Designing a minibinder against a FAS1 domain-containing protein

The target is a FAS1 domain-containing protein from Emiliania huxleyi.

Target sequence: MSIAQVACDPSLDATVGTLCAAVGASSAVADALSNSGSYTVFAPTNGAFAALDQTFLQSVLADDATVTALLQKHALGSEVPASVALTLENSAQTTLNGEDITVDGSTGSVLVTPSILGGPSTVISADVQTSNGVIHVVDKVLALAALVPPPSPPPPAAP

Starting binder sequence: MSRRERRRMFRRIIRREVRRGLRLGYSPEQIFRELMSDKLFQRHMLKKDPGAREMLREIIRELA

Modelled complex:
């Protein structure tokens, strides 16, 4: 099974179903991840997508070029297994959209930071094997941190 | 989505990102360069709203 097939596997819908929908909205990414190459994909969970500004997310998913740019930031054009990622020390890795992400394994977890303004995302499930590369499940979308709205104010304290 | 709704959404997101950058200690110039080079921002905001660059400058001036 290719990366695209694994990401859209019905058994994983509760984990990465939003990623599956996003891949389906991008013809270029759906094609690239279905067929050829050797890729590393950092796959955000449904919870990671749910944390984004939802008006913004829906507007991105409605535009092929925009969702393509988002998804290509989650993919490397070579296979980077967890054993390699754990040796990296804030190492720049160039994504399919030409931007760099920073991979750091020095703390014992693999952290992926999308930009100097973005917050780190943690690989929570590594080395999902596919026919055309590897998937690492991450807990945040690799994008500007401000796309996550501030938390709602807490309810008033009970007296 | 209407042009007005999209512009309101862009302004909301840009304000949050500028506040975050300033809170993290980045200069106005670093924040501007980072946002202007971000591919998602380019494709979804700059390309779709010619005023987004000036909106970013205005917000930085307001909050810095």

Every structure and every statement about binding here comes from computational prediction, with nothing measured.

The first mutant combines R16D and E34Y, and it is predicted to be a far looser binder than the parent sequence, here the starting design. In the binder's first helix, R16 forms a salt bridge with target D53, hydrogen bonds to the backbone of A146 and lies against A146, P149 and P150. Aspartate, short and negative, keeps only a contact with A146. In the second helix, Y34 adds a hydrogen bond to target S115, but binder L35 loses target L117 and L144. The charge reversal is a plausible culprit, though neither swap is tested alone.

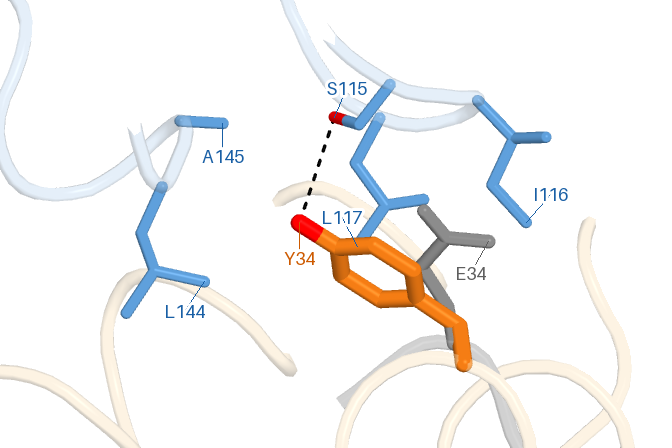
E34Y beside target S115, I116, L117, L144 and A145, with the old side chain gray, the new one orange and the target's residues blue. The close-ups each come from a single predicted structure, whose polar contacts are dashed; some don't hold up in repeat predictions, and the text doesn't count them.

The E17T and E34N mutant is set against the parent sequence, and its predicted binding is superior. In the first helix, E17 lies against target L117, L144 and A146 and hydrogen bonds to the A146 backbone, while the shorter threonine meets only L117. N34 keeps the glutamate's contacts with target I116 and L117. The gain comes despite lost contacts, perhaps because both swaps remove a charge from a nonpolar surface where it would have to shed water. Both are carried forward into the new parent sequence.

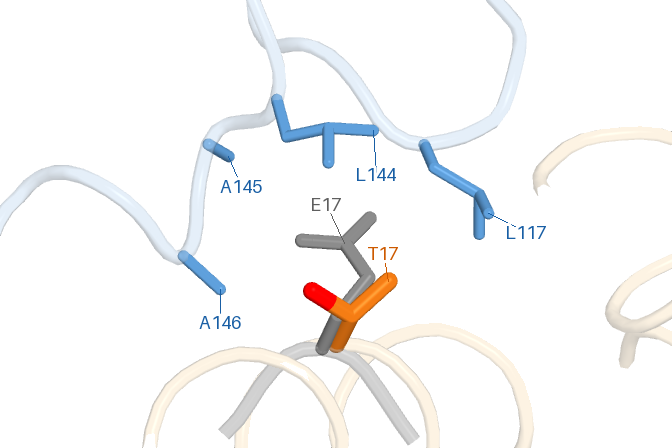
E17T with target L117, L144, A145 and A146.

When K39P and H44M are applied, binding should weaken greatly. Both sites are in the binder's third helix. K39 rests against target N97 and E99 and hydrogen bonds to E99 through its backbone. H44 touches target F56, S59, V60 and T66, with hydrogen bonds to S59 and T66. The mutant cannot be placed reliably on the target, so its contacts are unknown and this pair alone cannot show which swap is harmful.

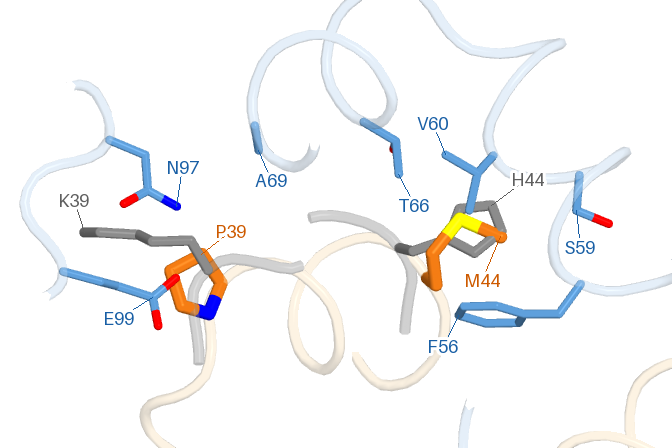
H44M and K39P with target F56, S59, V60, T66, A69, N97 and E99.

The binder is changed by H44R alone, and what follows for predicted binding is severe impairment. Again no trustworthy bound arrangement emerges. Arginine is longer than histidine and positively charged, and it may not fit the space that target F56, S59, V60 and T66 leave beside the third helix.

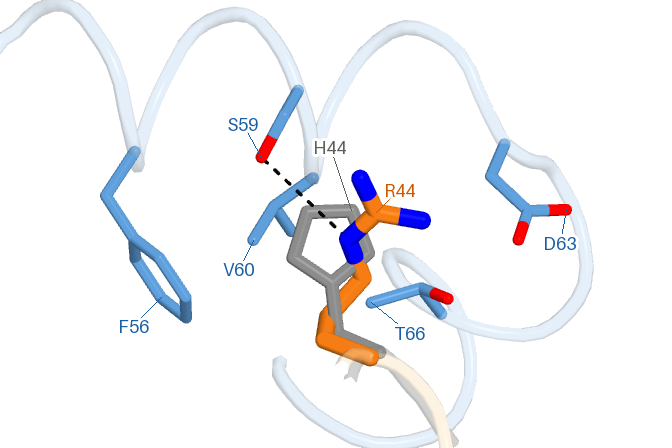
H44R with target F56, S59, V60, D63 and T66.

Against the parent sequence, Y26N with K48Y likely loses on binding by a wide margin. Y26, in the loop after the binder's first helix, leans on target I116, and asparagine trades that for a hydrogen bond to the I116 backbone. In the third helix, the salt bridge from K48 to target D63 gives way to a neutral hydrogen bond from tyrosine. The new bonds may be poor substitutes for a nonpolar contact and a charge pair.

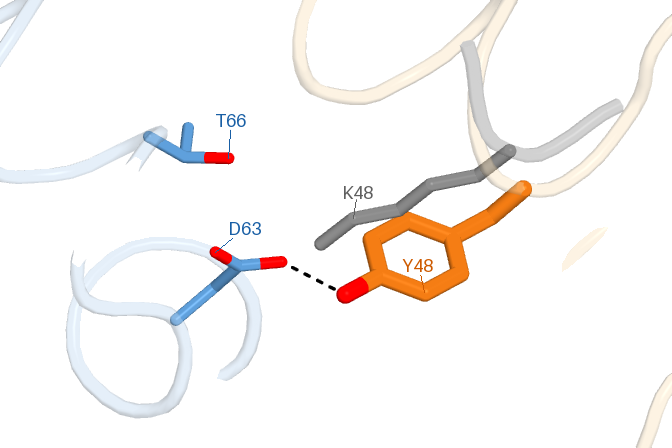
K48Y with target D63 and T66.

Next comes H44Q, and the resulting binder is predicted to hold the target far more loosely than the parent sequence does. Glutamine keeps the hydrogen bond to target S59 and still touches T66, but loses the bond to T66 and the contacts with F56 and V60. Binder M45 also leaves target F56, although F10 reaches it. A flexible polar side chain seems ill suited to the nonpolar side of this site.

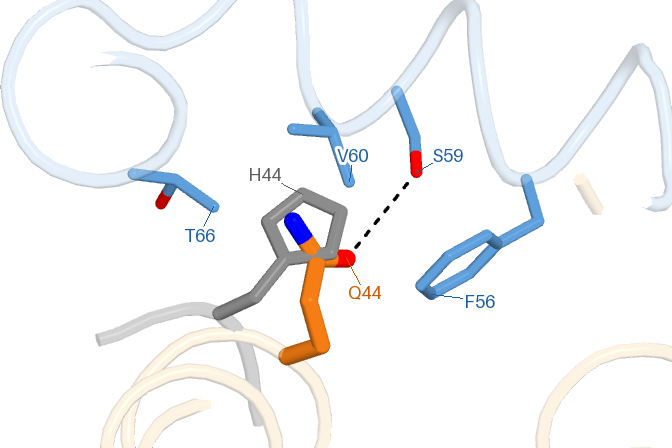
H44Q with target F56, S59, V60 and T66.

The M9F and R12Q mutant is compared with the parent sequence, and its computed binding is greatly inferior. In the first helix, M9 lies across target T55 and F56, whereas phenylalanine meets D53, F56 and L147. Q12 gives up the arginine's salt bridge to target D53 and finds no lasting partner. Binder I13 and M45 both lose target F56, suggesting that the rigid ring displaces its neighbors, though the missing charge could matter as much.

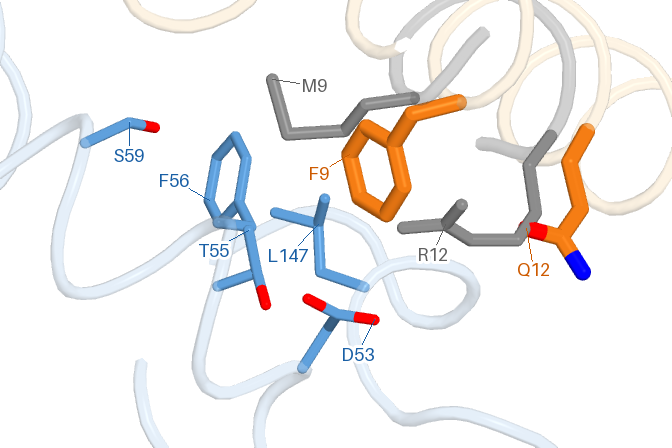
M9F and R12Q with target D53, T55, F56, S59 and L147.

With K39P and L40Y applied, the hold on the target should weaken sharply. L40, early in the third helix, sits among target F56, V60, T66 and L70, a largely hydrophobic group well suited to leucine. Tyrosine brings more bulk and a hydroxyl, while proline removes the neighboring lysine that meets target N97 and E99. The mutant has no dependable placement, so crowding at position 40 is only a possibility.

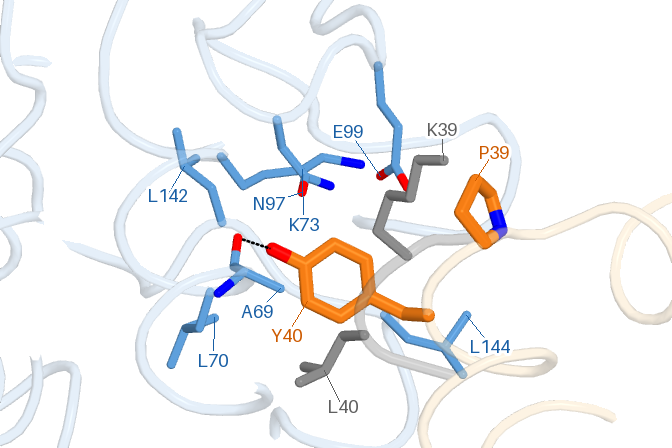
L40Y and K39P with target A69, L70, K73, N97, E99, L142 and L144.

The binder now receives D38R and L40V, and the predicted consequence is heavy impairment. D38, in the loop before the third helix, lies near the like charge of target E99, so arginine might seem a natural remedy. Yet the way this mutant binds is left uncertain. The shorter valine may fail to reach target F56, V60 and L70, or arginine may disturb the loop.

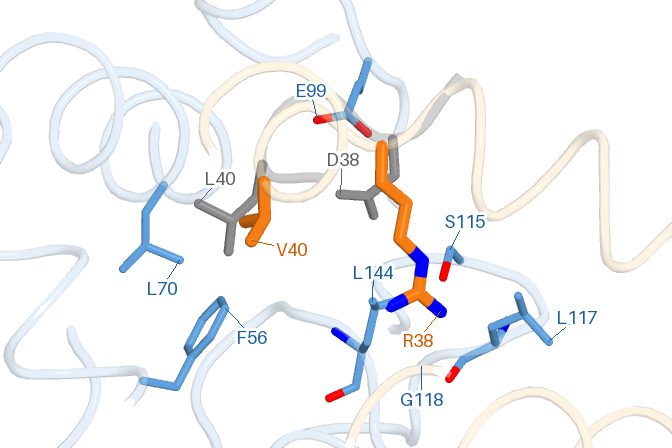
L40V and D38R, laid onto the earlier design's pose, with target F56, L70, E99, S115, L117, G118 and L144.

Against the parent sequence, K39P by itself likely loses badly on binding, again without a credible bound structure. Proline lacks both the backbone NH that can donate a hydrogen bond and the positive charge that complements target E99, and either loss could matter. This swap is enough to account for the earlier mutants containing it, which therefore say little about H44M or L40Y.

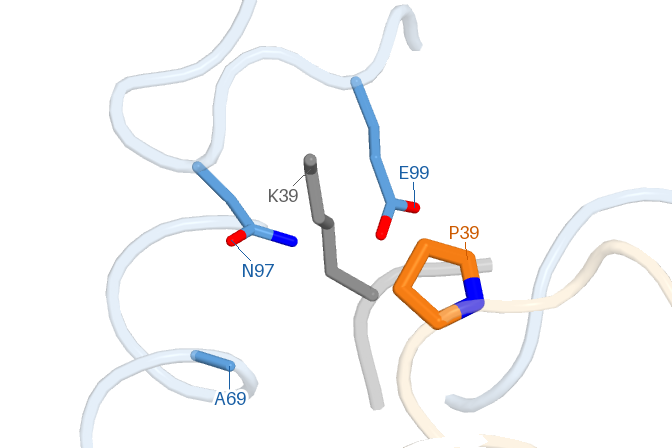
K39P with target A69, N97 and E99.

The pair under evaluation is M9Y and R12T, and the result is a much looser binder in the prediction. Tyrosine only grazes target D53 and T55, giving up the methionine's contact with F56, and threonine cannot replace the salt bridge to D53. Binder I13 again loses target F56. Both mutants at these positions combine an aromatic ring with a lost arginine, so the two effects remain entangled.

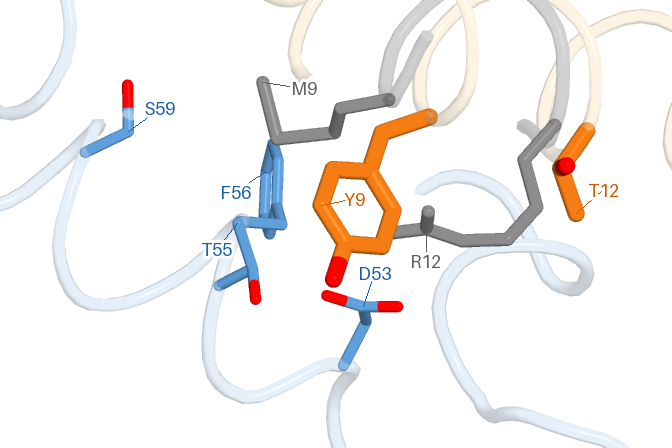
M9Y and R12T with target D53, T55, F56 and S59.

The G21Y mutant is set against the parent sequence, and its modelled binding is far inferior. G21, late in the binder's first helix, just brushes target L117. With tyrosine there, no convincing complex is obtained. Glycine probably leaves room for the target's loop to approach, and a large ring would occupy that room.

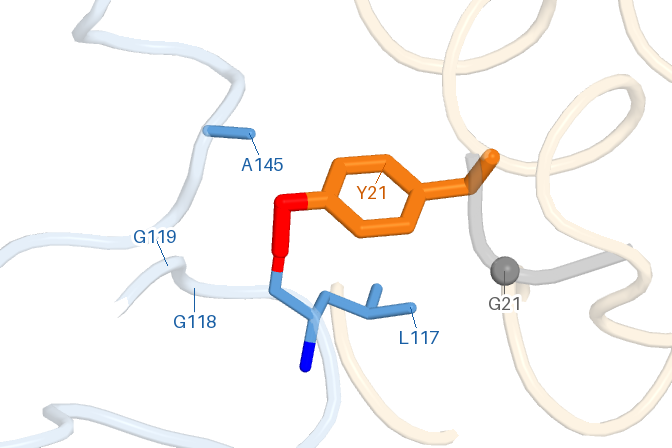
G21Y with target L117, G118, G119 and A145.

When I31T is applied, binding should become much weaker. I31, in the second helix, presses against target L117. The smaller, more polar threonine hardly reaches it, and binder L35 loses L117 too. This isolated swap suggests that the target's leucine needs a substantial hydrophobic partner here.

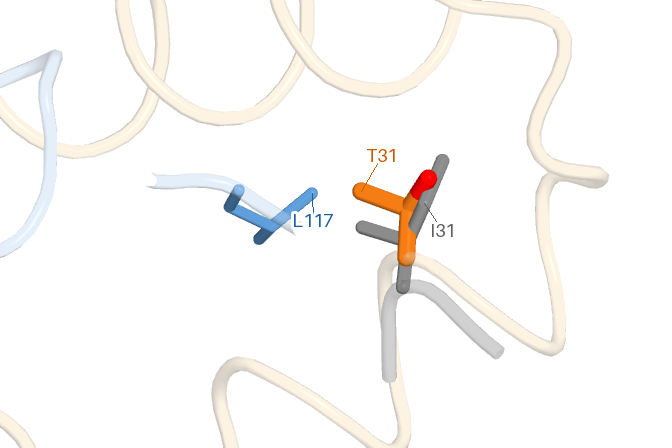
I31T with target L117.

The binder is changed by L24P and K48R, and a large impairment of binding is predicted. R48 preserves the salt bridge to target D63, and L24 has only a glancing contact with target I116 to lose, so the contacts explain little. Position 24 is near the end of the first helix, however, and proline may distort it. Nearby, binder R20 gains a hydrogen bond to the target A145 backbone.

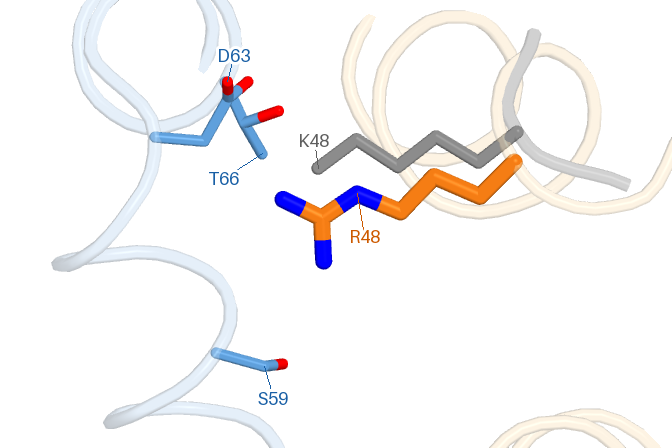
K48R with target S59, D63 and T66.

Against the parent sequence, T17V with Y26W likely loses heavily on binding. Both new side chains touch more of the target: valine adds L144 and A146 to L117, and tryptophan adds L117 to I116. Elsewhere, binder R16 loses its hydrogen bond to target A146, K39 loses target N97 and L40 loses target L70. The local gains may come at the price of how the whole binder sits.

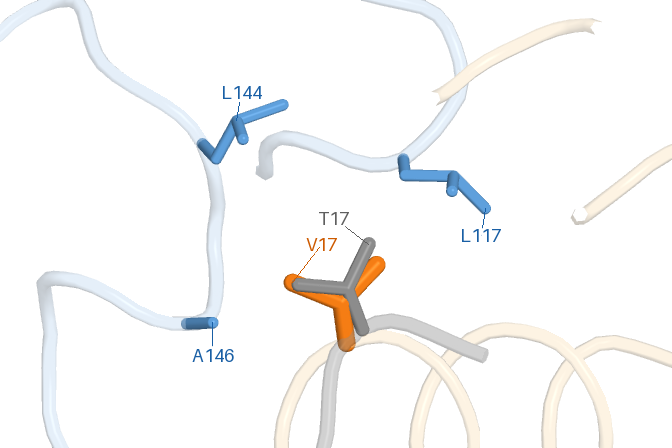
T17V with target L117, L144 and A146.

It is H44A that is evaluated next, and the resulting binder is predicted to be tighter than the parent sequence. Alanine gives up the hydrogen bonds to target S59 and T66 and touches only F56. Meanwhile binder R43 comes against target A65 and T66, and M1 against T55. Since arginine and glutamine both do much worse than histidine, a small, helix-favoring residue may let the third helix settle without having to accommodate a polar side chain. H44A joins E17T and E34N in the parent sequence.

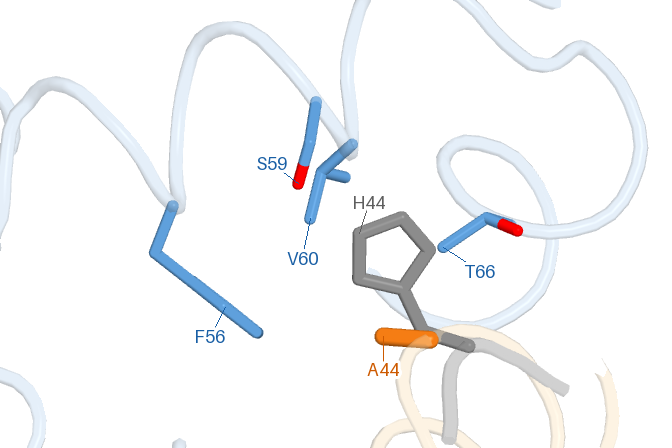
H44A with target F56, S59, V60 and T66.

The Q30E and L40Y mutant is compared with this parent sequence, and its predicted binding is far inferior. Q30, in the second helix, only skims target I116, whereas L40 nestles against target F56, V60 and L70. The mutant's position on the target is unresolved. An oversized tyrosine is the more obvious suspect, but a new charge near I116 could also contribute.

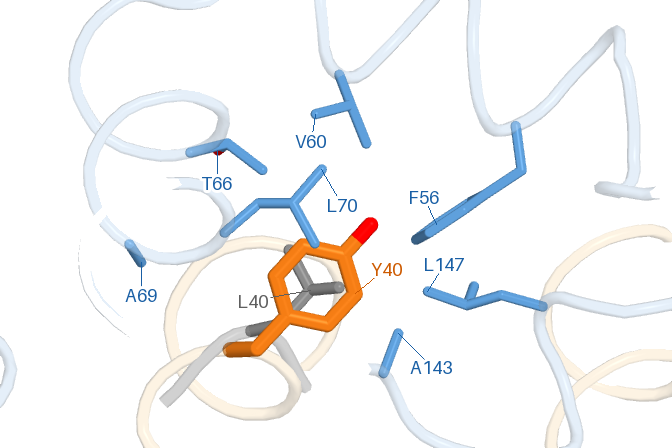
L40Y with target F56, V60, T66, A69, L70, A143 and L147.

When R16A and R20K are applied to the first helix, binding should weaken. Alanine still touches target A146 but loses the arginine's hydrogen bond to that backbone and its contact with P150. R20 rests on target A145, which lysine scarcely meets. The arginines seem useful for their reach along this stretch of target loop, though their contributions cannot be separated.

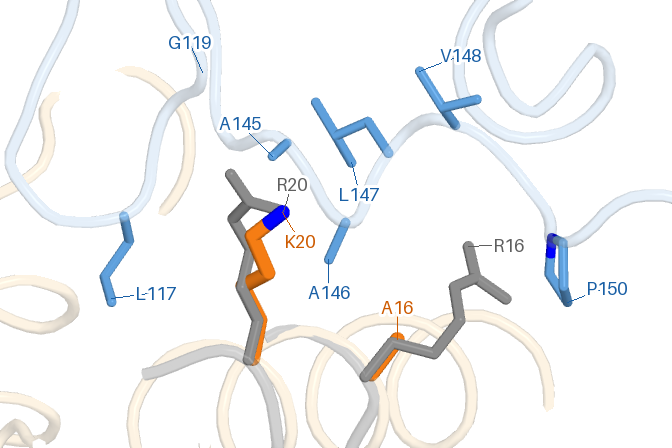
R16A and R20K with target L117, G119, A145, A146, L147, V148 and P150.

The binder is changed by L35I, and what follows for predicted binding is impairment. From the second helix, leucine spans target L117 and L144, while isoleucine keeps only L117. Binder D38 now touches L144 and R20 hydrogen bonds to the target L117 backbone, apparently without making up the loss. The two side chains are equal in size, so shape probably matters: isoleucine branches closer to the backbone.

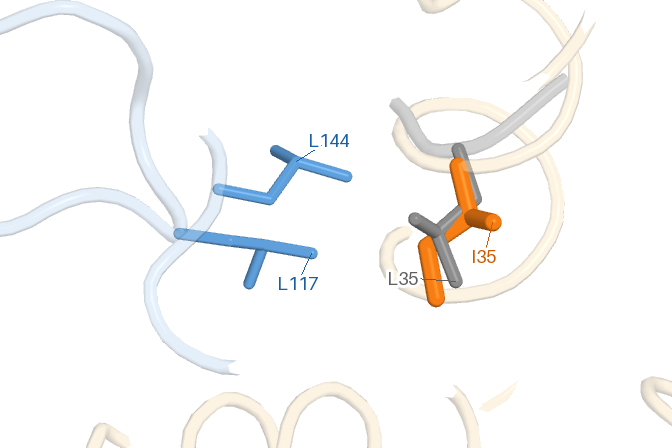
L35I with target L117 and L144.

The best design overall carries E17T, E34N and H44A, and it is predicted to bind far better than the starting design, with a confidently modelled interface.

Final binder sequence: MSRRERRRMFRRIIRRTVRRGLRLGYSPEQIFRNLMSDKLFQRAMLKKDPGAREMLREIIRELA

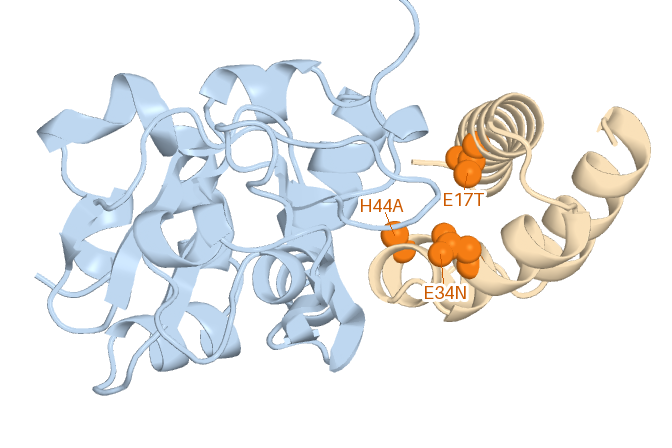
The whole final complex, with the target pale blue, the binder pale orange and the side chains that differ from the start as orange spheres.

The predictions favor a binder that covers two hydrophobic areas of this target with closely fitting side chains. Around target F56, V60, L70 and L147, the binder uses M9, I13, L40, M45 and a small alanine at position 44. Around target I116, L117 and L144, it uses Y26, isoleucine at 31 and leucine at 35, with glycine leaving room at 21. The neutral pair T17 and N34 is preferred there to the original glutamates.

Around these areas, the predictions favor keeping R12 opposite target D53, R16 and R20 along the loop containing target A145 and A146, and K39 with its backbone hydrogen bond to target E99. The salt bridge from K48 to target D63 is not among the final design's contacts, so it may be dispensable.

The clearest things to avoid are proline at 39, tyrosine at 21, threonine at 31, isoleucine at 35, and arginine or glutamine at 44. Aromatic rings at 9 and 40 are suspect, though tried only alongside other swaps. Added contacts are a poor guide here, since both predicted improvements come from smaller side chains that give up some contact with the target.